The starting design is an 86-residue minibinder modelled against the CheW protein from Spirochaetales.

Target sequence: MNRQFLSFSLQDTLYAVEVSQVQEVLEYAQPVRLPCTANYVEGLINSRGEGISVINLRTKFDLEQTEHDKNTRIIVLEVSHSGGAAERVTTFGAIADSVEEVIELDDKSIEPAPKFGNSIAGEFIRGIGKKDDRFIVILDVDKIFSEEEAASLHVS

Starting binder sequence: SLNIFENFSSPNLRMTMLLSEGKSGRVLMHVKVRPEPGASDEEFDELIRFLRRIADRTESPNMRRAIYEAIEIVREAREEFRRRRQ

Here is the predicted structure of the unmutated complex.
Amino acid sequence: MNRQFLSFSLQDTLYAVEVSQVQEVLEYAQPVRLPCTANYVEGLINSRGEGISVINLRTKFDLEQTEHDKNTRIIVLEVSHSGGAAERVTTFGAIADSVEEVIELDDKSIEPAPKFGNSIAGEFIRGIGKKDDRFIVILDVDKIFSEEEAASLHVS
Amino acid sequence: SLNIFENFSSPNLRMTMLLSEGKSGRVLMHVKVRPEPGASDEEFDELIRFLRRIADRTESPNMRRAIYEAIEIVREAREEFRRRRQ
Repeated sequence: MNRQFLSFSLQDTLYAVEVSQVQEVLEYAQPVRLPCTANYVEGLINSRGEGISVINLRTKFDLEQTEHDKNTRIIVLEVSHSGGAAERVTTFGAIADSVEEVIELDDKSIEPAPKFGNSIAGEFIRGIGKKDDRFIVILDVDKIFSEEEAASLHVS
Repeated sequence: SLNIFENFSSPNLRMTMLLSEGKSGRVLMHVKVRPEPGASDEEFDELIRFLRRIADRTESPNMRRAIYEAIEIVREAREEFRRRRQ
């Protein structure tokens, strides 16, 4: 089974999310910082009167920070709560250094993420894909945040 | 490779189009049309005109063809939306 992903970069690494979870790809606009939010939340942006939380993935993934530039994008994503009897969908923006392309991968070509002792590939990594001799970290968007963290995100 | 990432936004109609043309000329296309209650025929017409302008300034024949396919997707979404209003 082939699936389509949107690939993007953080630092020197390619990541991808399933395009079915992508709502929009926006040019970067500085979010409004709110007090008492987690360090990976840069703030809110206004989308037609709705506040959407903007998440700094470099901070969430414990990567070195960088200045935003004209290539910086906000990928607006849907997150589904896996344990909800009420089908709850949360929307948030994820900052990427750049958005690269739409790609197609066969599910069978996605390798399981390795697990190391105290250096875990993370619950939010669906697997490792490959394109043009480059590895791509496939994210499970629904698992990027714990249930508690996801509850703190803005509901669209 | 060539990429076209475009968003359209009006009061009651949104669309996101993601296009990537590979080395073979094959274009991968993701188009998501999101009408809200109250979307008007004029908003769909504006979206179609928006896509036509992108097609007109797109040099790649394969990408232009993909944009025309996106226009057809928008037309189908409009007809489905009209059926729901009836």

Three binder strands lie against a target surface that is also mostly strand. Binder F5, L18 and L28 supply nonpolar contacts, while N3, N7, T16, S20, H30 and R34 hydrogen-bond to the target backbone. Salt bridges join binder R26 and R34 to target E104 and E24, respectively. All structures and effects on binding described here are computed, not measured.

## Mutant 1: position 26

As a variant of the starting design, R to W at position 26 is predicted to be a much weaker binder. Arginine forms a salt bridge with target E104, which the neutral, bulky tryptophan cannot replace. That loss may be why the mutant has no reliable placement on the target.

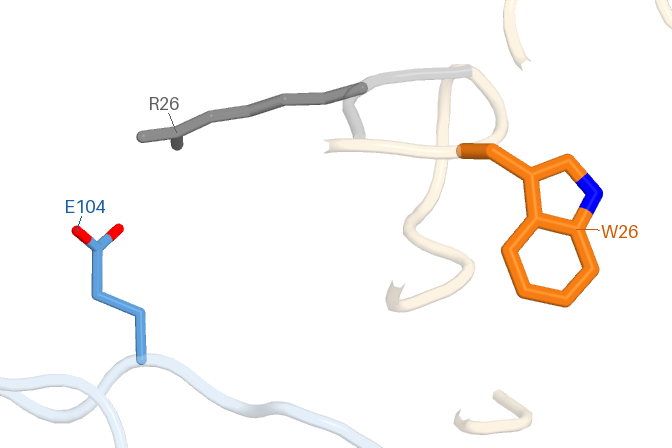
R to W at position 26, overlaid on the earlier pose near target E104, with the old side chain gray, the new one orange and target residues blue. Here and below, any dashes link polar atoms that lie close in one sampled model; a bond that most other predictions lack is treated as absent in the text.

## Mutant 2: position 9

The binder is changed by S to K at position 9, and severe impairment of predicted binding follows. Serine hydrogen-bonds to target R48. Lysine would bring a positive charge toward that arginine, so repulsion is a plausible cause, though the mutant's docking is too uncertain to confirm it.

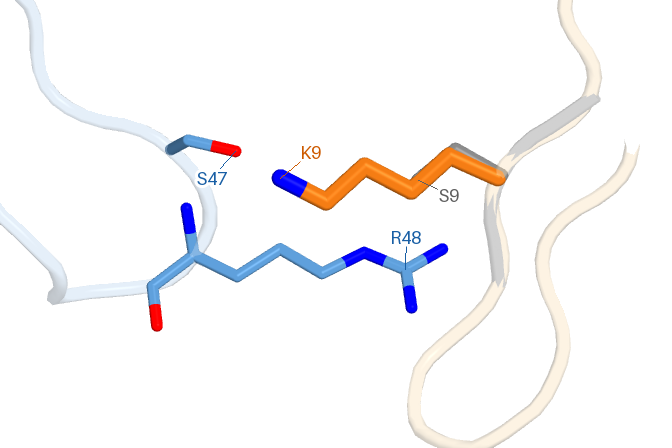
S to K at position 9, overlaid on the earlier pose, with target S47 and R48.

## Mutant 3: position 20

As for S to Y at position 20, the binder ends up binding far worse in the prediction. The small serine rests against target V102 and hydrogen-bonds to its backbone. Tyrosine is probably too large to do the same, and no well-defined complex emerges.

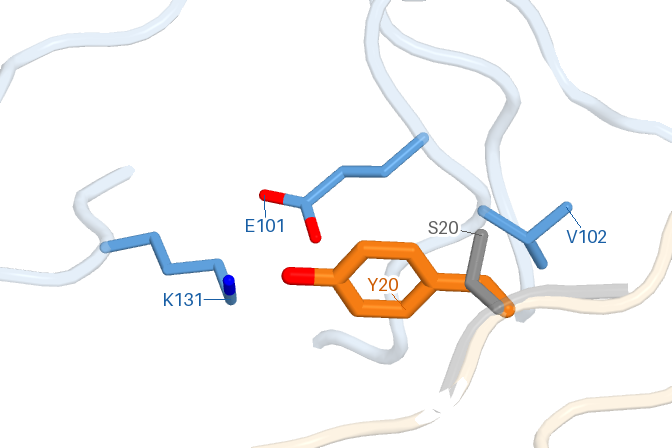
S to Y at position 20, overlaid on the earlier pose, with target E101, V102 and K131.

## Mutant 4: positions 7, 18 and 28

The mutant combining N to F at position 7 with L to Y at positions 18 and 28 is computed to be a much weaker binder. Phenylalanine cannot keep asparagine's hydrogen bond to the backbone of target V25. The tyrosines may also crowd the leucines' partners: target L6 for position 18, and target V102, I103 and E104 for position 28. The docking is uncertain, and no single mutation can be blamed.

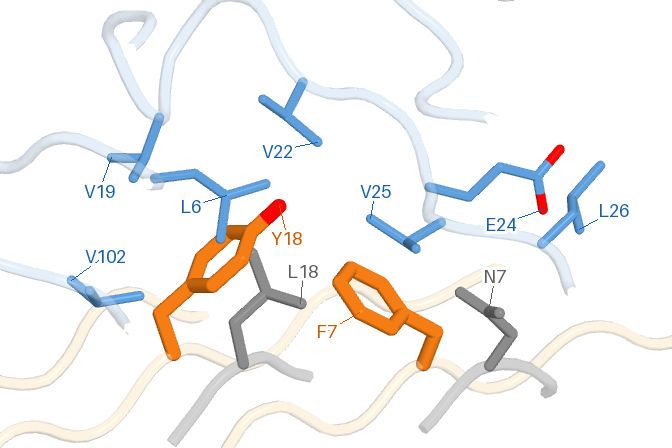
L to Y at position 18 and N to F at position 7, with target L6, V19, V22, E24, V25, L26 and V102.

## Mutant 5: positions 14, 18 and 28

The binder is changed by R to K at position 14, L to E at position 18 and L to F at position 28. Predicted binding falls sharply, with no dependable bound arrangement. Lysine keeps a positive charge near target R48, glutamate puts a charge where leucine met target L6, and phenylalanine adds bulk. Burying the glutamate could be costly, but its effect is not isolated.

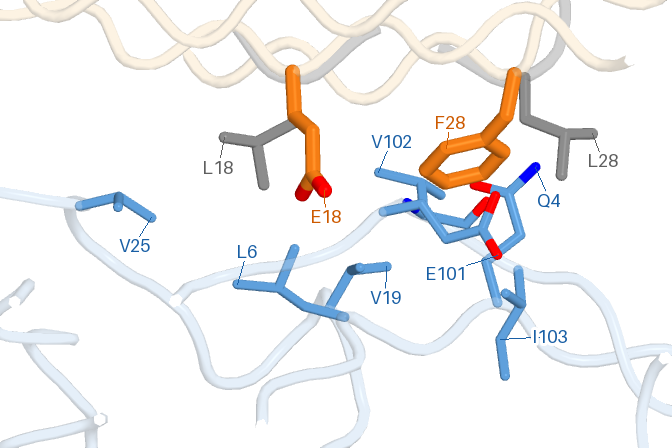
L to F at position 28 and L to E at position 18, overlaid on the earlier pose, with target residues including L6, V19, V102 and I103.

## Mutant 6: positions 14, 28 and 36

With R to K at position 14, L to F at position 28 and E to D at position 36, the binder is expected to bind far worse. Its placement is again unresolved, although binder L18 is intact. Binder E36, in a loop, only grazes target R48, so suspicion falls on the mutations shared with mutant 5.

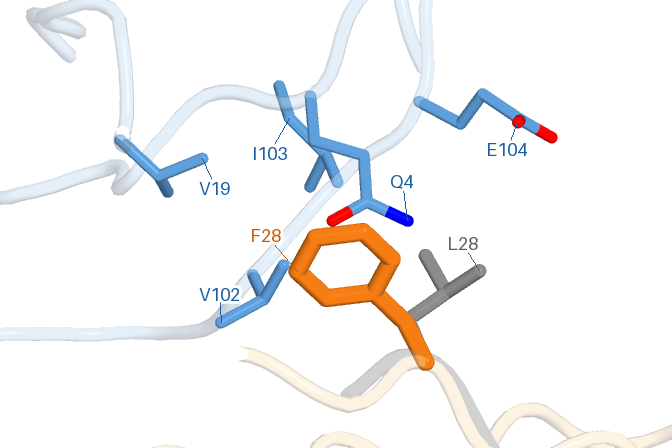
L to F at position 28, overlaid on the earlier pose, with target Q4, V19, V102, I103 and E104.

## Mutant 7: positions 3, 18 and 20

Combining N to I at position 3, L to I at position 18 and S to Q at position 20 gives a much weaker predicted binder. Binder N3 and S20 hydrogen-bond to the backbone of target E100 and V102, respectively. Isoleucine has no polar side-chain group, glutamine may be too long, and altered branching at position 18 could disturb packing. No clear docking remains to distinguish these possibilities.

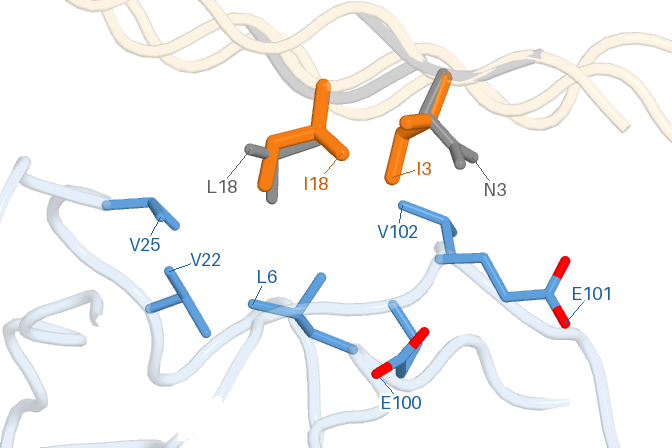
N to I at position 3 and L to I at position 18, overlaid on the earlier pose, with target residues including L6, E100, E101 and V102.

## Mutant 8: position 29

The binder is changed by M to L at position 29, and enhancement of predicted binding follows. Either side chain, on the third strand, only brushes target Q4, and binder L13 loses its backbone hydrogen bond to target R48. The contacts do not explain the gain. This mutant replaces the start as the best design so far.

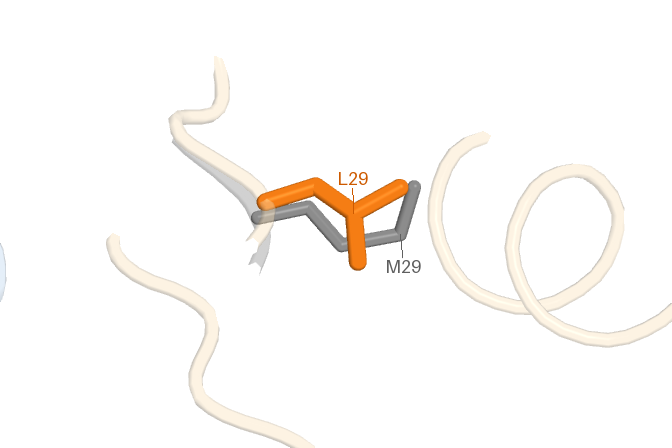
M to L at position 29, with no target residue near enough to draw.

## Mutant 9: positions 10, 22 and 57

As for S to T at position 10, G to E at position 22 and R to E at position 57, the binder ends up with better modelled binding. Threonine keeps serine's backbone hydrogen bond to target R48, binder E22 just reaches target K131, and helical position 57 has no lasting target contact before or after. Threonine's preference for strands may help, but the contacts offer no clear explanation. All three mutations are carried forward.

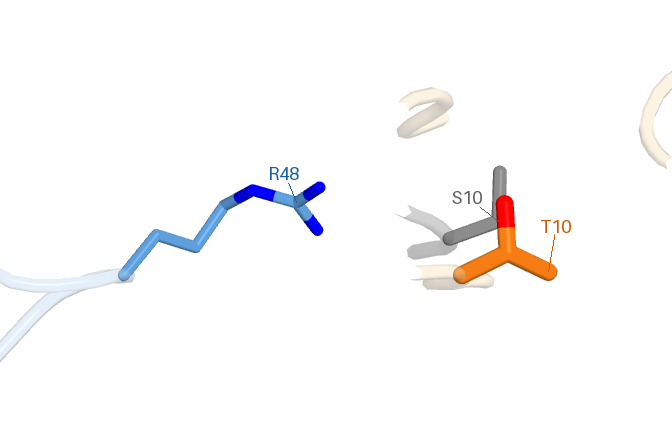
S to T at position 10, with target R48.

## Mutant 10: position 29

As a variant of the best design so far, L to I at position 29 is predicted to be about equally effective. Contact with target Q4 stays marginal. Binder N7 gains packing against target E24, while binder R14 loses a salt bridge to it, and binder T10 and P11 lose backbone hydrogen bonds to target R48. Leucine is retained.

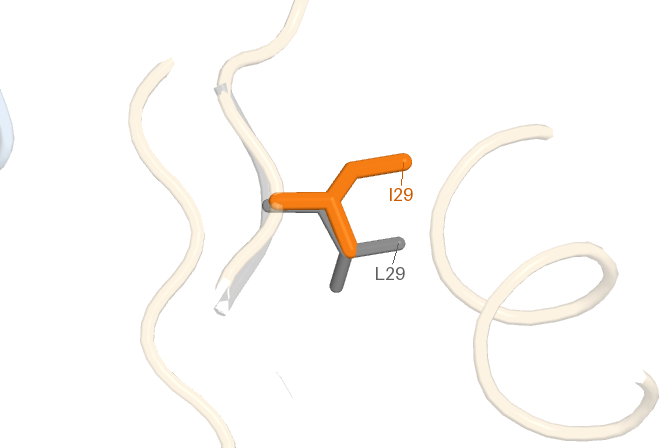
L to I at position 29, with no target residue near enough to draw.

## Mutant 11: position 18

The binder is changed by L to S at position 18, and computed binding is greatly impaired. Leucine, on the second strand, lies against target L6. Small, polar serine presumably leaves that hydrophobic surface uncovered, and the binder can no longer be placed reliably.

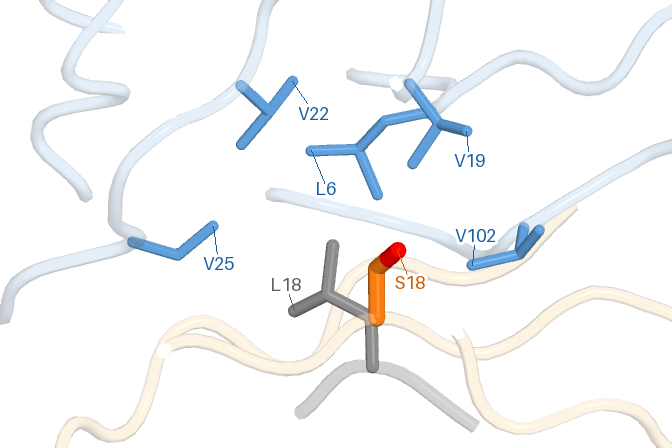
L to S at position 18, overlaid on the earlier pose, with target L6, V19, V22, V25 and V102.

## Mutant 12: position 20

With S to N at position 20, predicted binding ends up far worse. Asparagine keeps both the packing on target V102 and the hydrogen bond to its backbone, and binder L18 gains contact with that valine. These contacts do not account for the loss, though the larger side chain may strain the fit.

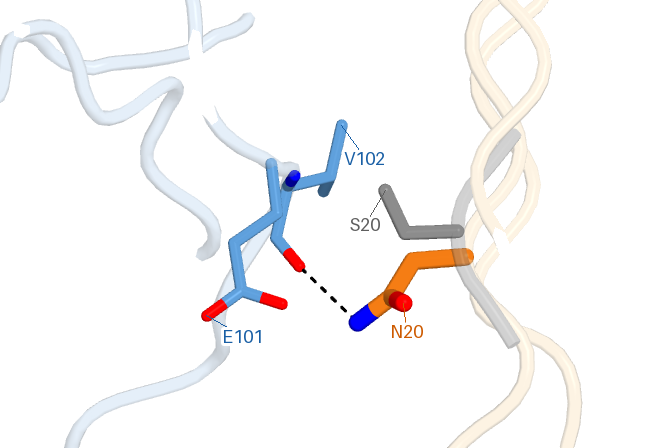
S to N at position 20, with target E101 and V102.

## Mutant 13: position 28

The mutant with L to I at position 28 is modelled as a comparably effective binder. Isoleucine still covers target V102, I103 and E104 and adds Q4, suggesting that a similar aliphatic group suffices. Elsewhere, binder F5, N7 and L18 gain contacts while R14 and T16 lose some. The mutation is not kept.

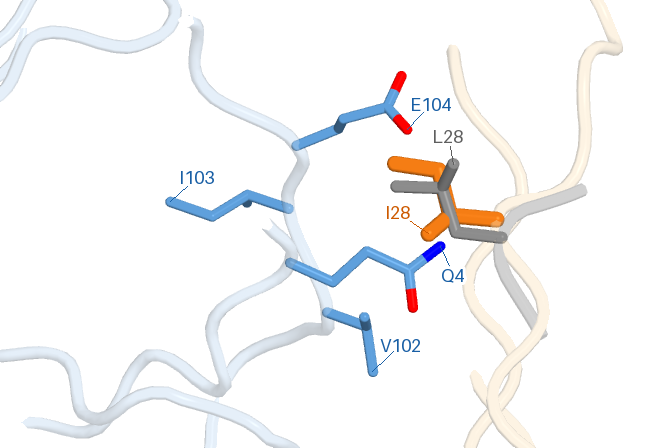
L to I at position 28, with target Q4, V102, I103 and E104.

## Mutant 14: position 14

The binder is changed by R to E at position 14, with essentially no net effect on predicted binding. Glutamate turns a like-charge encounter with target R48 into a salt bridge. However, arginine's bonds to target E24 and S47 disappear, as do the hydrogen bonds from binder S9, T10 and P11 to target R48. Gains and losses may cancel, and arginine stays.

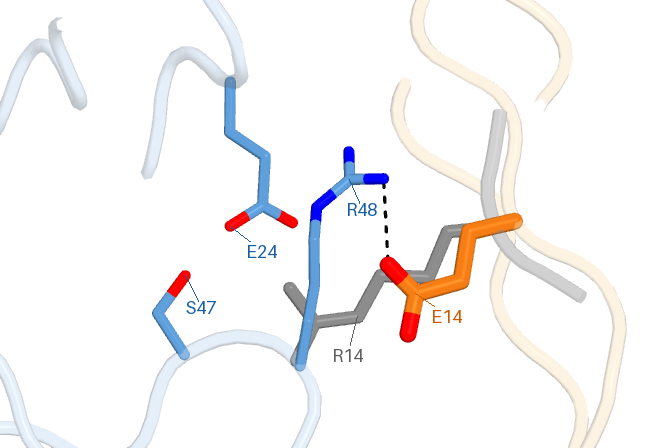
R to E at position 14, with target E24, S47 and R48.

## Mutant 15: position 16

As for T to L at position 16, the binder is predicted to bind better. Threonine touches target E24 and hydrogen-bonds to the backbone of Q23, whereas leucine spreads across target V22, Q23 and E24. Binder F5, N7 and L18 also gain packing. The broader contact apparently outweighs the lost hydrogen bond and the contacts shed by binder R14 and R34. This becomes the best design so far.

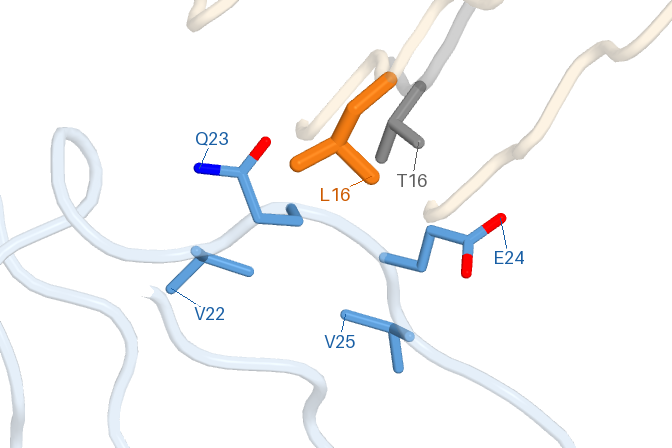
T to L at position 16, with target V22, Q23, E24 and V25.

## Mutant 16: position 30

As a variant of that design, H to Y at position 30 is expected to be a similarly effective binder. Tyrosine gives up histidine's hydrogen bond to the backbone of target V19, but still rests on that valine and reaches target S20, which may compensate. Histidine is retained.

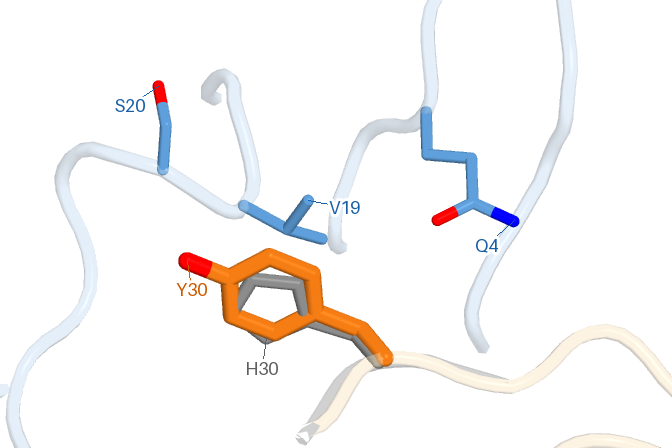
H to Y at position 30, with target Q4, V19 and S20.

## Mutant 17: positions 11, 20 and 23

The binder is changed by P to W at position 11, S to Y at position 20 and K to N at position 23. A large predicted impairment follows. Position 11 loses its backbone hydrogen bond to target R48, and position 23 its faint contact with target D132. Tyrosine hydrogen-bonds to target E101 instead of the V102 backbone. Given mutant 3, it likely contributes to the loss.

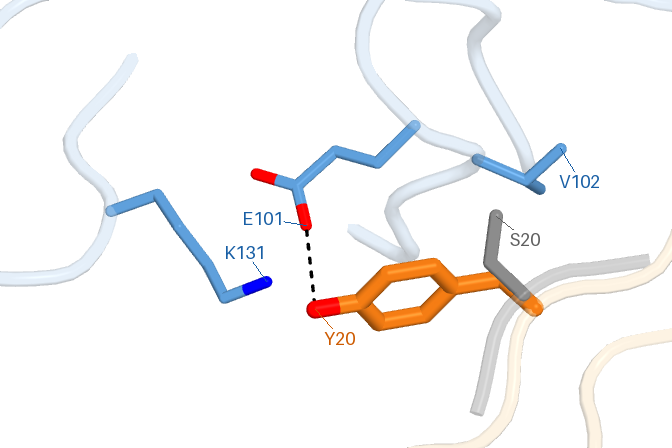
S to Y at position 20, with target E101, V102 and K131.

## The resulting design

The best design overall is mutant 15, predicted to bind far better than the start. It carries S to T at position 10, T to L at 16, G to E at 22, M to L at 29 and R to E at 57.

Final binder sequence: SLNIFENFSTPNLRMLMLLSEEKSGRVLLHVKVRPEPGASDEEFDELIRFLRRIADETESPNMRRAIYEAIEIVREAREEFRRRRQ

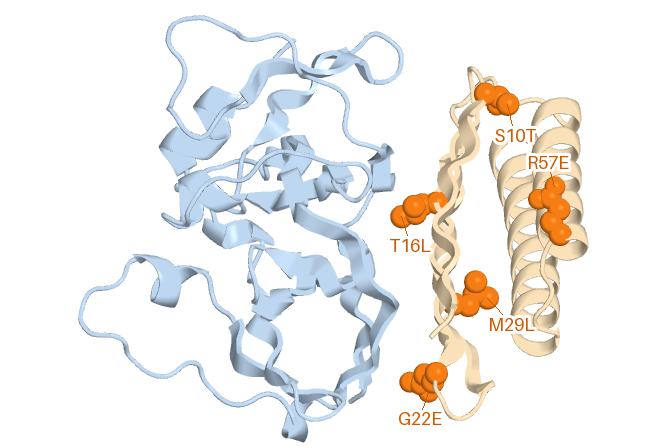
The final complex, with the target pale blue, the binder pale orange and side chains that differ from the start as orange spheres.

The predictions favor aliphatic side chains along the binder's strands: leucine at 16 against target V22 to E24, leucine at 18 against target L6 and V19, and leucine or isoleucine at 28 against target V102 to E104. Around these, they favor serine at 20 for the target V102 backbone, serine at 9 for target R48, and arginine at 26 for target E104. Binder N3, F5, N7 and R34 also remain in the interface, though none is tested alone. Position 14 tolerates arginine or glutamate, 29 leucine or isoleucine, and 30 histidine or tyrosine. The predictions argue against enlarging position 20, making 18 polar, placing lysine at 9 or giving up the salt bridge at 26. Aromatic residues at 28 are also suspect, though seen only alongside other mutations.